The starting design is a helical minibinder of 83 residues that lays its first two helices against a largely helical face of a DUF4350 domain-containing protein from Thermus.

Target sequence: MLVVAPVFREEALMRAVWENVRAKRGQVILVTSFEAVRDPASYFLSLVALGAKAYLVPSWPLKPEGSFVVVDGKKGVMGPLVAGLADPEGKTREFREDEVAKWYSYGFALARSGVPFEYDAQGAALAHILRRLGFGR

Starting binder sequence: PSQEELEFDLHIRAFKILANKYGGDPKKSQVYSYLLALVFKGPSESDYEALKEKVDKIEADPGASVEELADLVERIVERQRAQ

Predicted structure:
Amino acid sequence: MLVVAPVFREEALMRAVWENVRAKRGQVILVTSFEAVRDPASYFLSLVALGAKAYLVPSWPLKPEGSFVVVDGKKGVMGPLVAGLADPEGKTREFREDEVAKWYSYGFALARSGVPFEYDAQGAALAHILRRLGFGR
Amino acid sequence: PSQEELEFDLHIRAFKILANKYGGDPKKSQVYSYLLALVFKGPSESDYEALKEKVDKIEADPGASVEELADLVERIVERQRAQ
């Protein structure tokens, strides 16, 4: 599963990630903005803690309507609801079969241009707090 | 619903409560998001019931203490780490 979104506010997506990592049905990859790390409404850190791999893109290139998910490299959905953002015009849609390979390749190219989310880079403060709570012994 | 579905639903409910309370402090919100995920990887039956009781109380009573839920999460994680 590949998810490309600037934030992670959609509960249905968190459920899909949970099912994939709990069932060990495949790798979950998140390609996202730095805003997702700081967004209190985003499930980003929970998704990473559940086992998703993440790549942070410093200059986010997509509008909310360009947020997308690809499942098994074969099907996907694009639109603001992927990120859990407002979609008053109903722009969220399933991919046609002939466009999935394009968006799948684009998502991986975007991940390669980004920075892997490393616990130590964002998590120095988290590691300190977790150690005070007994983690990291 | 399966026990796993019940646990996931409780995780989301707890996440929303703590995110709403601590959303003004991104570092604290990040810590609780991560700690909740650790708890819900496989909570004991007693931990699940204790969490459910706190979450139910907060959802039913606007004056209920969210800090009691946060403290419970911290205690569960501390106990897990001590073992």

On the binder's first helix, Phe8, Ile12 and Phe15 cover target Met14, Trp18 and Tyr43, while binder Asp9 and Lys16 form salt bridges with target Arg15 and Glu11. On its second helix, Ser33 hydrogen-bonds to target Ser46. All structures and effects on binding described here are computed, not measured. Each variant swaps residues in the parent sequence, meaning the best binder so far, and is compared with it.

The first variant changes lysine 16 to asparagine, replacing the partner of target Glu11. It ranks lower, and no reliable bound arrangement emerges. Asparagine is short and neutral, so the loss of the salt bridge is the likely cause.

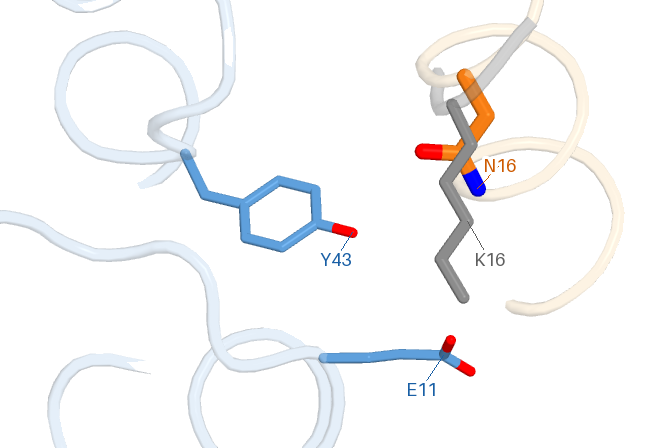
Lysine 16 to asparagine near target Glu11 and Tyr43, with the old side chain gray, the new one orange and target residues blue. Throughout, dashed lines are the polar contacts of just the one model drawn; some don't hold up in repeat predictions, and the text doesn't count them.

On the second helix, proline 26 to glutamate replaces a residue that only grazes target Arg38. The swap is predicted to boost binding greatly and enters the parent sequence. The glutamate lies along Arg38 and forms a salt bridge with it, while binder Glu7 and His11 gain contacts with target Trp18. Charge pairing probably helps to seat both helices.

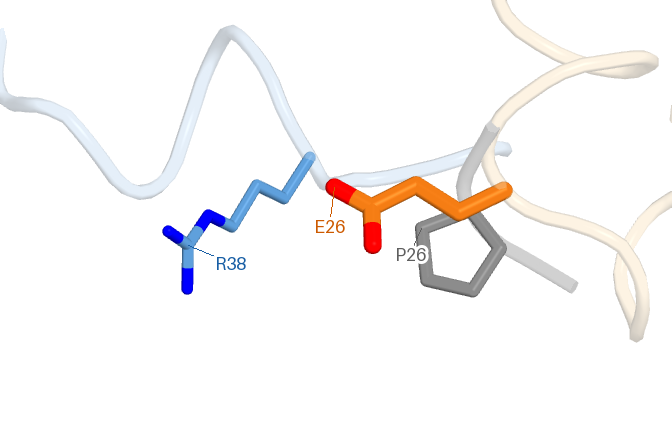
Proline 26 to glutamate beside target Arg38.

The next variant combines tyrosine 34 to methionine, glutamate 74 to lysine and glutamate 78 to proline. The tyrosine rests on target Ala49 and Leu126, and neither glutamate has a lasting contact. Predicted affinity is much lower. The methionine meets target Leu45 and Tyr119 and the lysine reaches target Phe135, but binder Glu7 loses target Trp18 and Arg22. Proline may distort the fourth helix, although no single swap can be blamed.

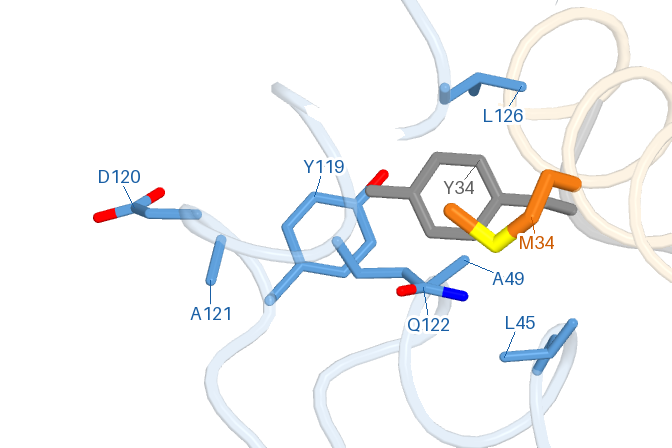
Tyrosine 34 to methionine among target Leu45, Ala49, Tyr119 and Leu126.

Glutamate 4 to tyrosine, phenylalanine 15 to glutamine and alanine 37 to leucine come together. On the target, the glutamate touches Trp18, the phenylalanine Ala41 and Tyr43, and the alanine Ser46 and Leu50. The combination is computed to be highly unfavorable and cannot be placed with confidence. Losing an aromatic ring and crowding a close helix contact are both plausible causes.

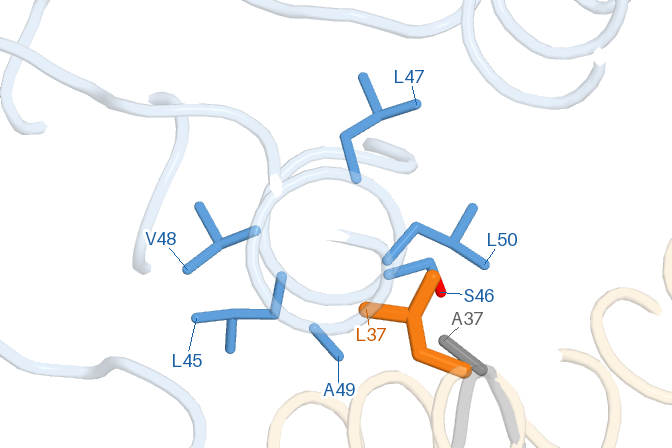
Alanine 37 to leucine, overlaid on the parent's pose near target Ser46, Ala49 and Leu50.

Alanine 19 to methionine lengthens a side chain that just brushes target Pro40. This variant ranks far lower, with no dependable binding geometry. The larger residue seems poorly accommodated in this particular parent sequence, but the contacts do not show why.

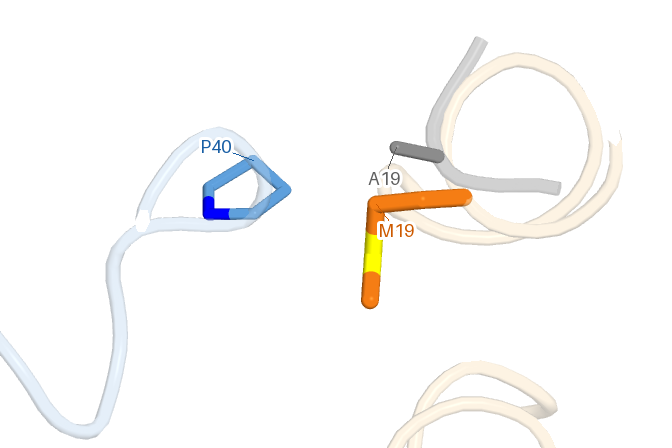
Alanine 19 to methionine, superimposed on the parent's pose beside target Pro40.

Another variant joins histidine 11 to phenylalanine with lysine 27 to alanine and glutamate 74 to aspartate. Of the old residues, only the histidine has a steady contact, a hydrogen bond to target Trp18. Predicted affinity is much higher, and all three swaps pass into the parent sequence. The binder shifts, its new phenylalanine nestles among target Met14, Trp18, Tyr43 and Ser46, and the aspartate hydrogen-bonds to target His128. The alanine stays out of contact. Burial of the ring may contribute, but its share cannot be separated from the others.

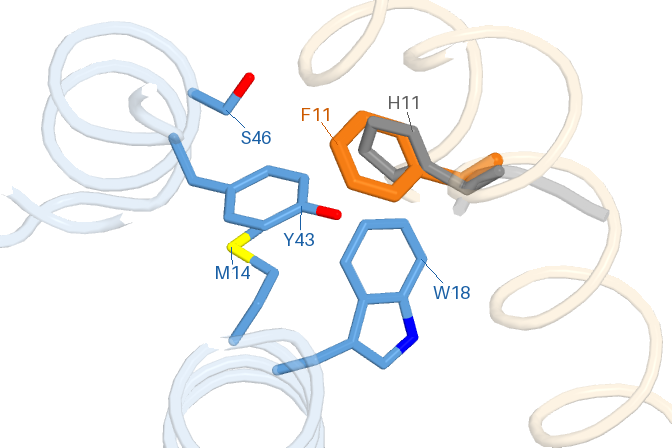
Histidine 11 to phenylalanine among target Met14, Trp18, Tyr43 and Ser46.

Phenylalanine 15 to threonine alters the residue lying against target Ala41 and Tyr43. The swap is predicted to impair binding severely. Threonine scarcely reaches Tyr43, binder Phe11 loses that same partner, and binder Ser33 gives up a hydrogen bond to the backbone of target Ser46. Binder Lys41 gains a backbone hydrogen bond to target Arg22, which does not compensate. The large ring appears to support neighboring contacts as well as its own.

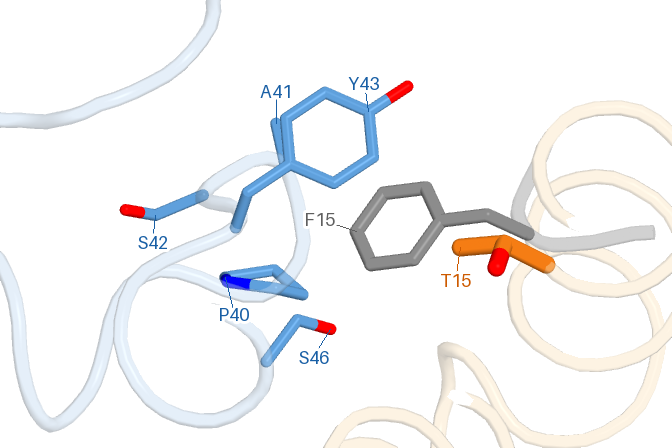
Phenylalanine 15 to threonine next to target Pro40, Ala41, Ser42 and Tyr43.

Phenylalanine 8 to lysine exchanges a ring that spans target Met14, Arg15 and Trp18. The variant ranks far below the parent sequence, and its position on the target is uncertain. Lysine probably fits poorly because it lacks a flat nonpolar face and brings positive charge close to the arginine.

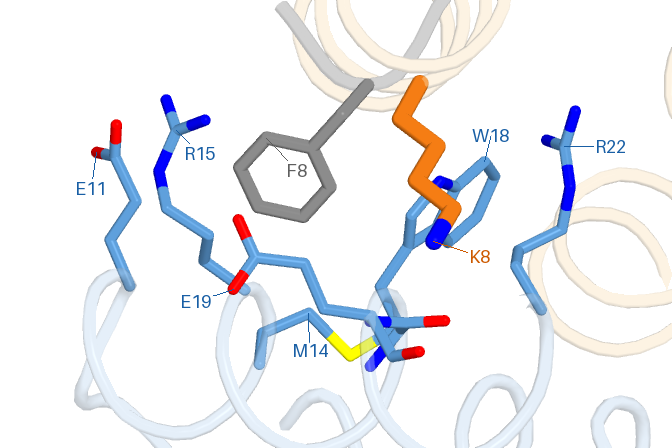
Phenylalanine 8 to lysine, overlaid on the parent's pose by target Met14, Arg15 and Trp18.

Phenylalanine 15 to leucine is next, along with glycine 23 to valine and lysine 28 to glycine. The ring sits on target Ala41 and Tyr43, while the other two residues skim target Pro40 and Arg137, respectively. Together the swaps are predicted to diminish binding sharply, and no well-defined complex results. Leucine may be an inadequate substitute for the ring, though the other swaps could also disturb the binder's helices.

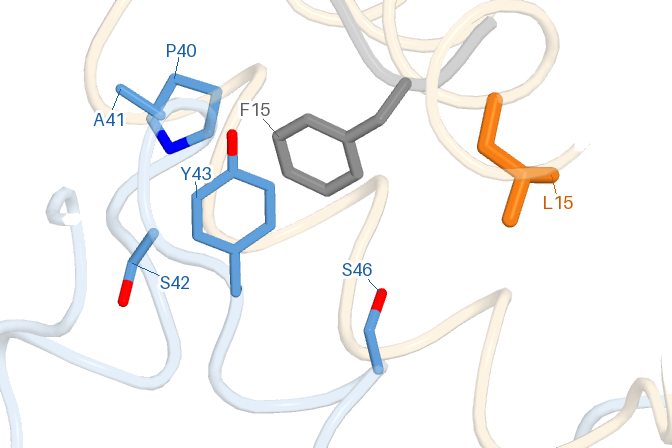
Phenylalanine 15 to leucine, placed on the parent's pose near target Ala41 and Tyr43.

A further variant combines phenylalanine 11 to histidine, alanine 19 to methionine and alanine 37 to glycine. The phenylalanine contacts target Met14, Trp18, Tyr43 and Ser46, binder Ala19 grazes target Pro40, and binder Ala37 rests on target Ser46 and Leu50. The set is computed to be favorable and becomes the parent sequence.

The restored histidine touches target Met14 and hydrogen-bonds to target Trp18 and Ser46. The methionine settles on target Pro40, and the glycine makes only light contact, while binder Asp9 loses its salt bridge to target Arg15. The same methionine ranks far lower as a lone swap in an earlier parent, so context matters. Glycine may allow an approach that makes room for it, but no variant tests this separately.

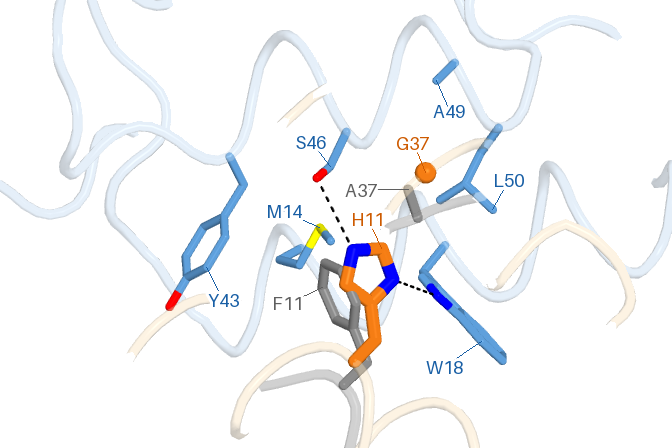
Phenylalanine 11 to histidine and alanine 37 to glycine, with target Met14, Trp18, Tyr43, Ser46, Ala49 and Leu50.

Phenylalanine 15 to isoleucine is then made with lysine 16 to phenylalanine and phenylalanine 40 to methionine. In that order, the old residues cover target Ala41 and Tyr43, pair with target Glu11, and hydrogen-bond through the backbone to target Arg22. Predicted affinity is far lower, and the modelled placement is unreliable. Removing both the ring at 15 and the charge at 16 probably contributes, since each loss also ranks lower alone.

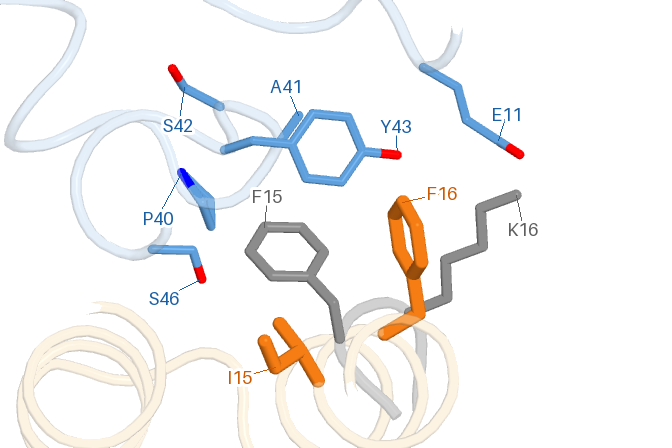
Phenylalanine 15 to isoleucine and lysine 16 to phenylalanine, overlaid on the parent's pose near target Glu11, Ala41 and Tyr43.

Histidine 11 to asparagine accompanies tyrosine 32 to phenylalanine and arginine 81 to alanine. The histidine links target Met14, Trp18 and Ser46, the tyrosine has no persistent partner, and the arginine brushes target Gln122. This variant ranks much lower. None of the new residues holds a steady contact, binder Glu7 loses target Trp18 and Arg22, and binder Asp9 approaches the like charge of target Glu11. Asparagine may be too small to stand in for the ring, although its effect is not isolated.

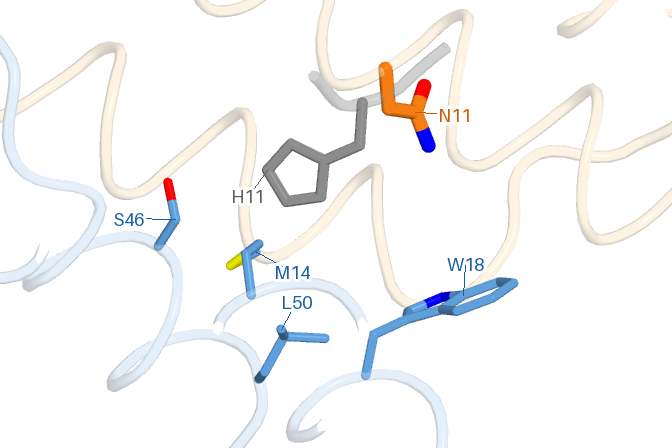
Histidine 11 to asparagine among target Met14, Trp18, Ser46 and Leu50.

Isoleucine 12 to asparagine changes a residue set between target Glu11, Met14 and Tyr43. The swap is computed to be strongly unfavorable. Asparagine keeps only the Tyr43 contact, the binder shifts, and its His11 slips off target Met14 toward target Trp18 and Tyr43. A polar amide is probably costly to bury in this mostly nonpolar patch.

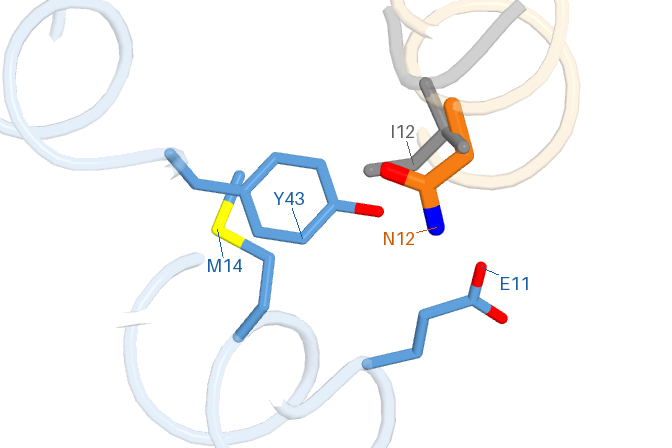
Isoleucine 12 to asparagine beside target Glu11, Met14 and Tyr43.

Glutamate 7 to valine replaces a side chain that leans on target Trp18 and forms a salt bridge with target Arg22. It is predicted to diminish binding. Valine still touches the tryptophan but cannot pair with the arginine, and binder His11 loses its contacts with target Met14 and Trp18. These losses seem to outweigh gains elsewhere, including a renewed salt bridge between binder Asp9 and target Arg15.

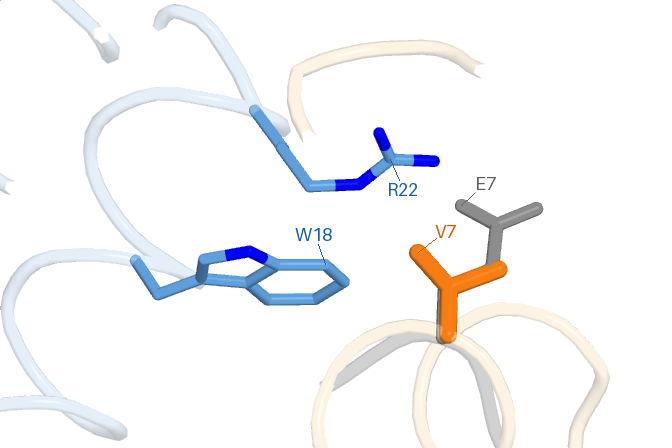
Glutamate 7 to valine next to target Trp18 and Arg22.

Phenylalanine 8 to tyrosine is combined with glutamate 67 to isoleucine and aspartate 74 to alanine. The ring contacts target Glu11, Met14, Arg15 and Trp18, whereas neither acidic residue steadily touches the target in this parent. Predicted affinity is much lower, with no convincing docked structure. The added hydroxyl may not suit a snug site, but effects of the fourth-helix swaps cannot be excluded.

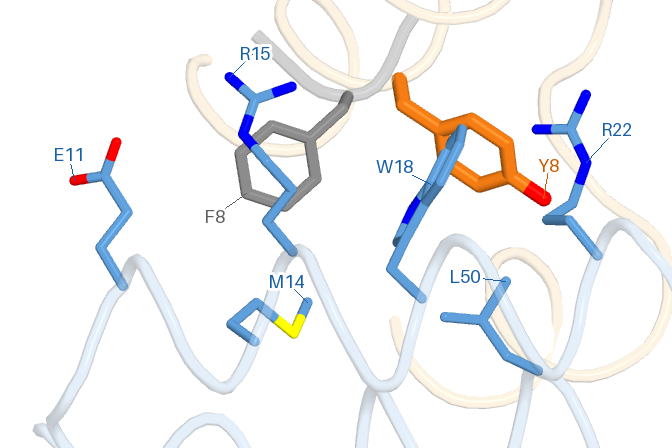
Phenylalanine 8 to tyrosine, superimposed on the parent's pose among target Glu11, Met14, Arg15 and Trp18.

Glutamate 7 to tyrosine, histidine 11 to isoleucine and phenylalanine 15 to leucine fall on successive turns of the first helix. On the target, the glutamate engages Trp18 and Arg22, the histidine Met14, Trp18 and Ser46, and the phenylalanine Ala41 and Tyr43. The swaps are predicted to impair binding greatly, leaving the binder without a clear position. The combined loss of a salt bridge, hydrogen bonds and ring packing is a likely explanation.

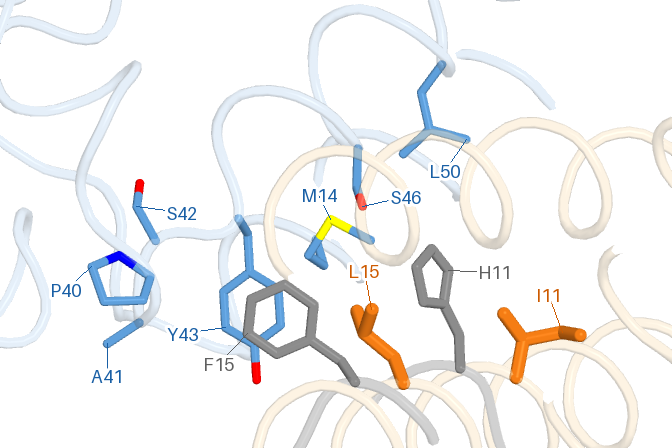
Phenylalanine 15 to leucine and histidine 11 to isoleucine, overlaid on the parent's pose near target Met14, Ala41, Tyr43 and Ser46.

The best design in the series carries alanine 19 to methionine, proline 26 to glutamate, lysine 27 to alanine, alanine 37 to glycine and glutamate 74 to aspartate. It ranks far higher than the starting design, and its interface is predicted with confidence.

Final binder sequence: PSQEELEFDLHIRAFKILMNKYGGDEAKSQVYSYLLGLVFKGPSESDYEALKEKVDKIEADPGASVEELADLVDRIVERQRAQ

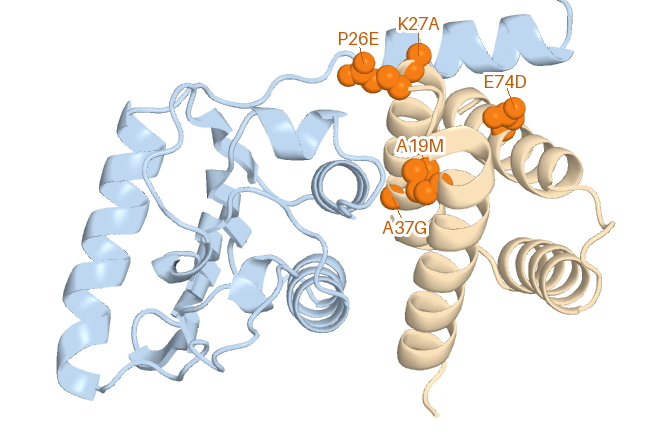
The final complex, with the target pale blue, the binder pale orange and side chains that differ from the start as orange spheres.

Against this target, the predictions favor a nonpolar stripe on the binder's first helix, with Phe8, Ile12 and Phe15 covering target Met14, Trp18 and Tyr43. Beside it, binder position 11 does best with a ring, either histidine for hydrogen bonds or phenylalanine for packing. Around this core they favor complementary charges: binder Glu7 facing target Arg22, binder Lys16 facing target Glu11, and binder Glu26 against target Arg38, although that last pair touches without a salt bridge in the final model.

On the second helix, the favored design keeps Ser33 hydrogen-bonded to target Ser46, Tyr34 against target Leu45, Ala49 and Tyr119, and a small residue at 37, though none is tested alone. Binder Met19 is favored only in company with other swaps. The predictions argue most clearly against polar or charged replacements at binder positions 8, 12 and 15, and also against removing the charges at 7 and 16. Aliphatic substitutes for the rings at 11 and 15 look unpromising too, but that evidence comes only from combined swaps.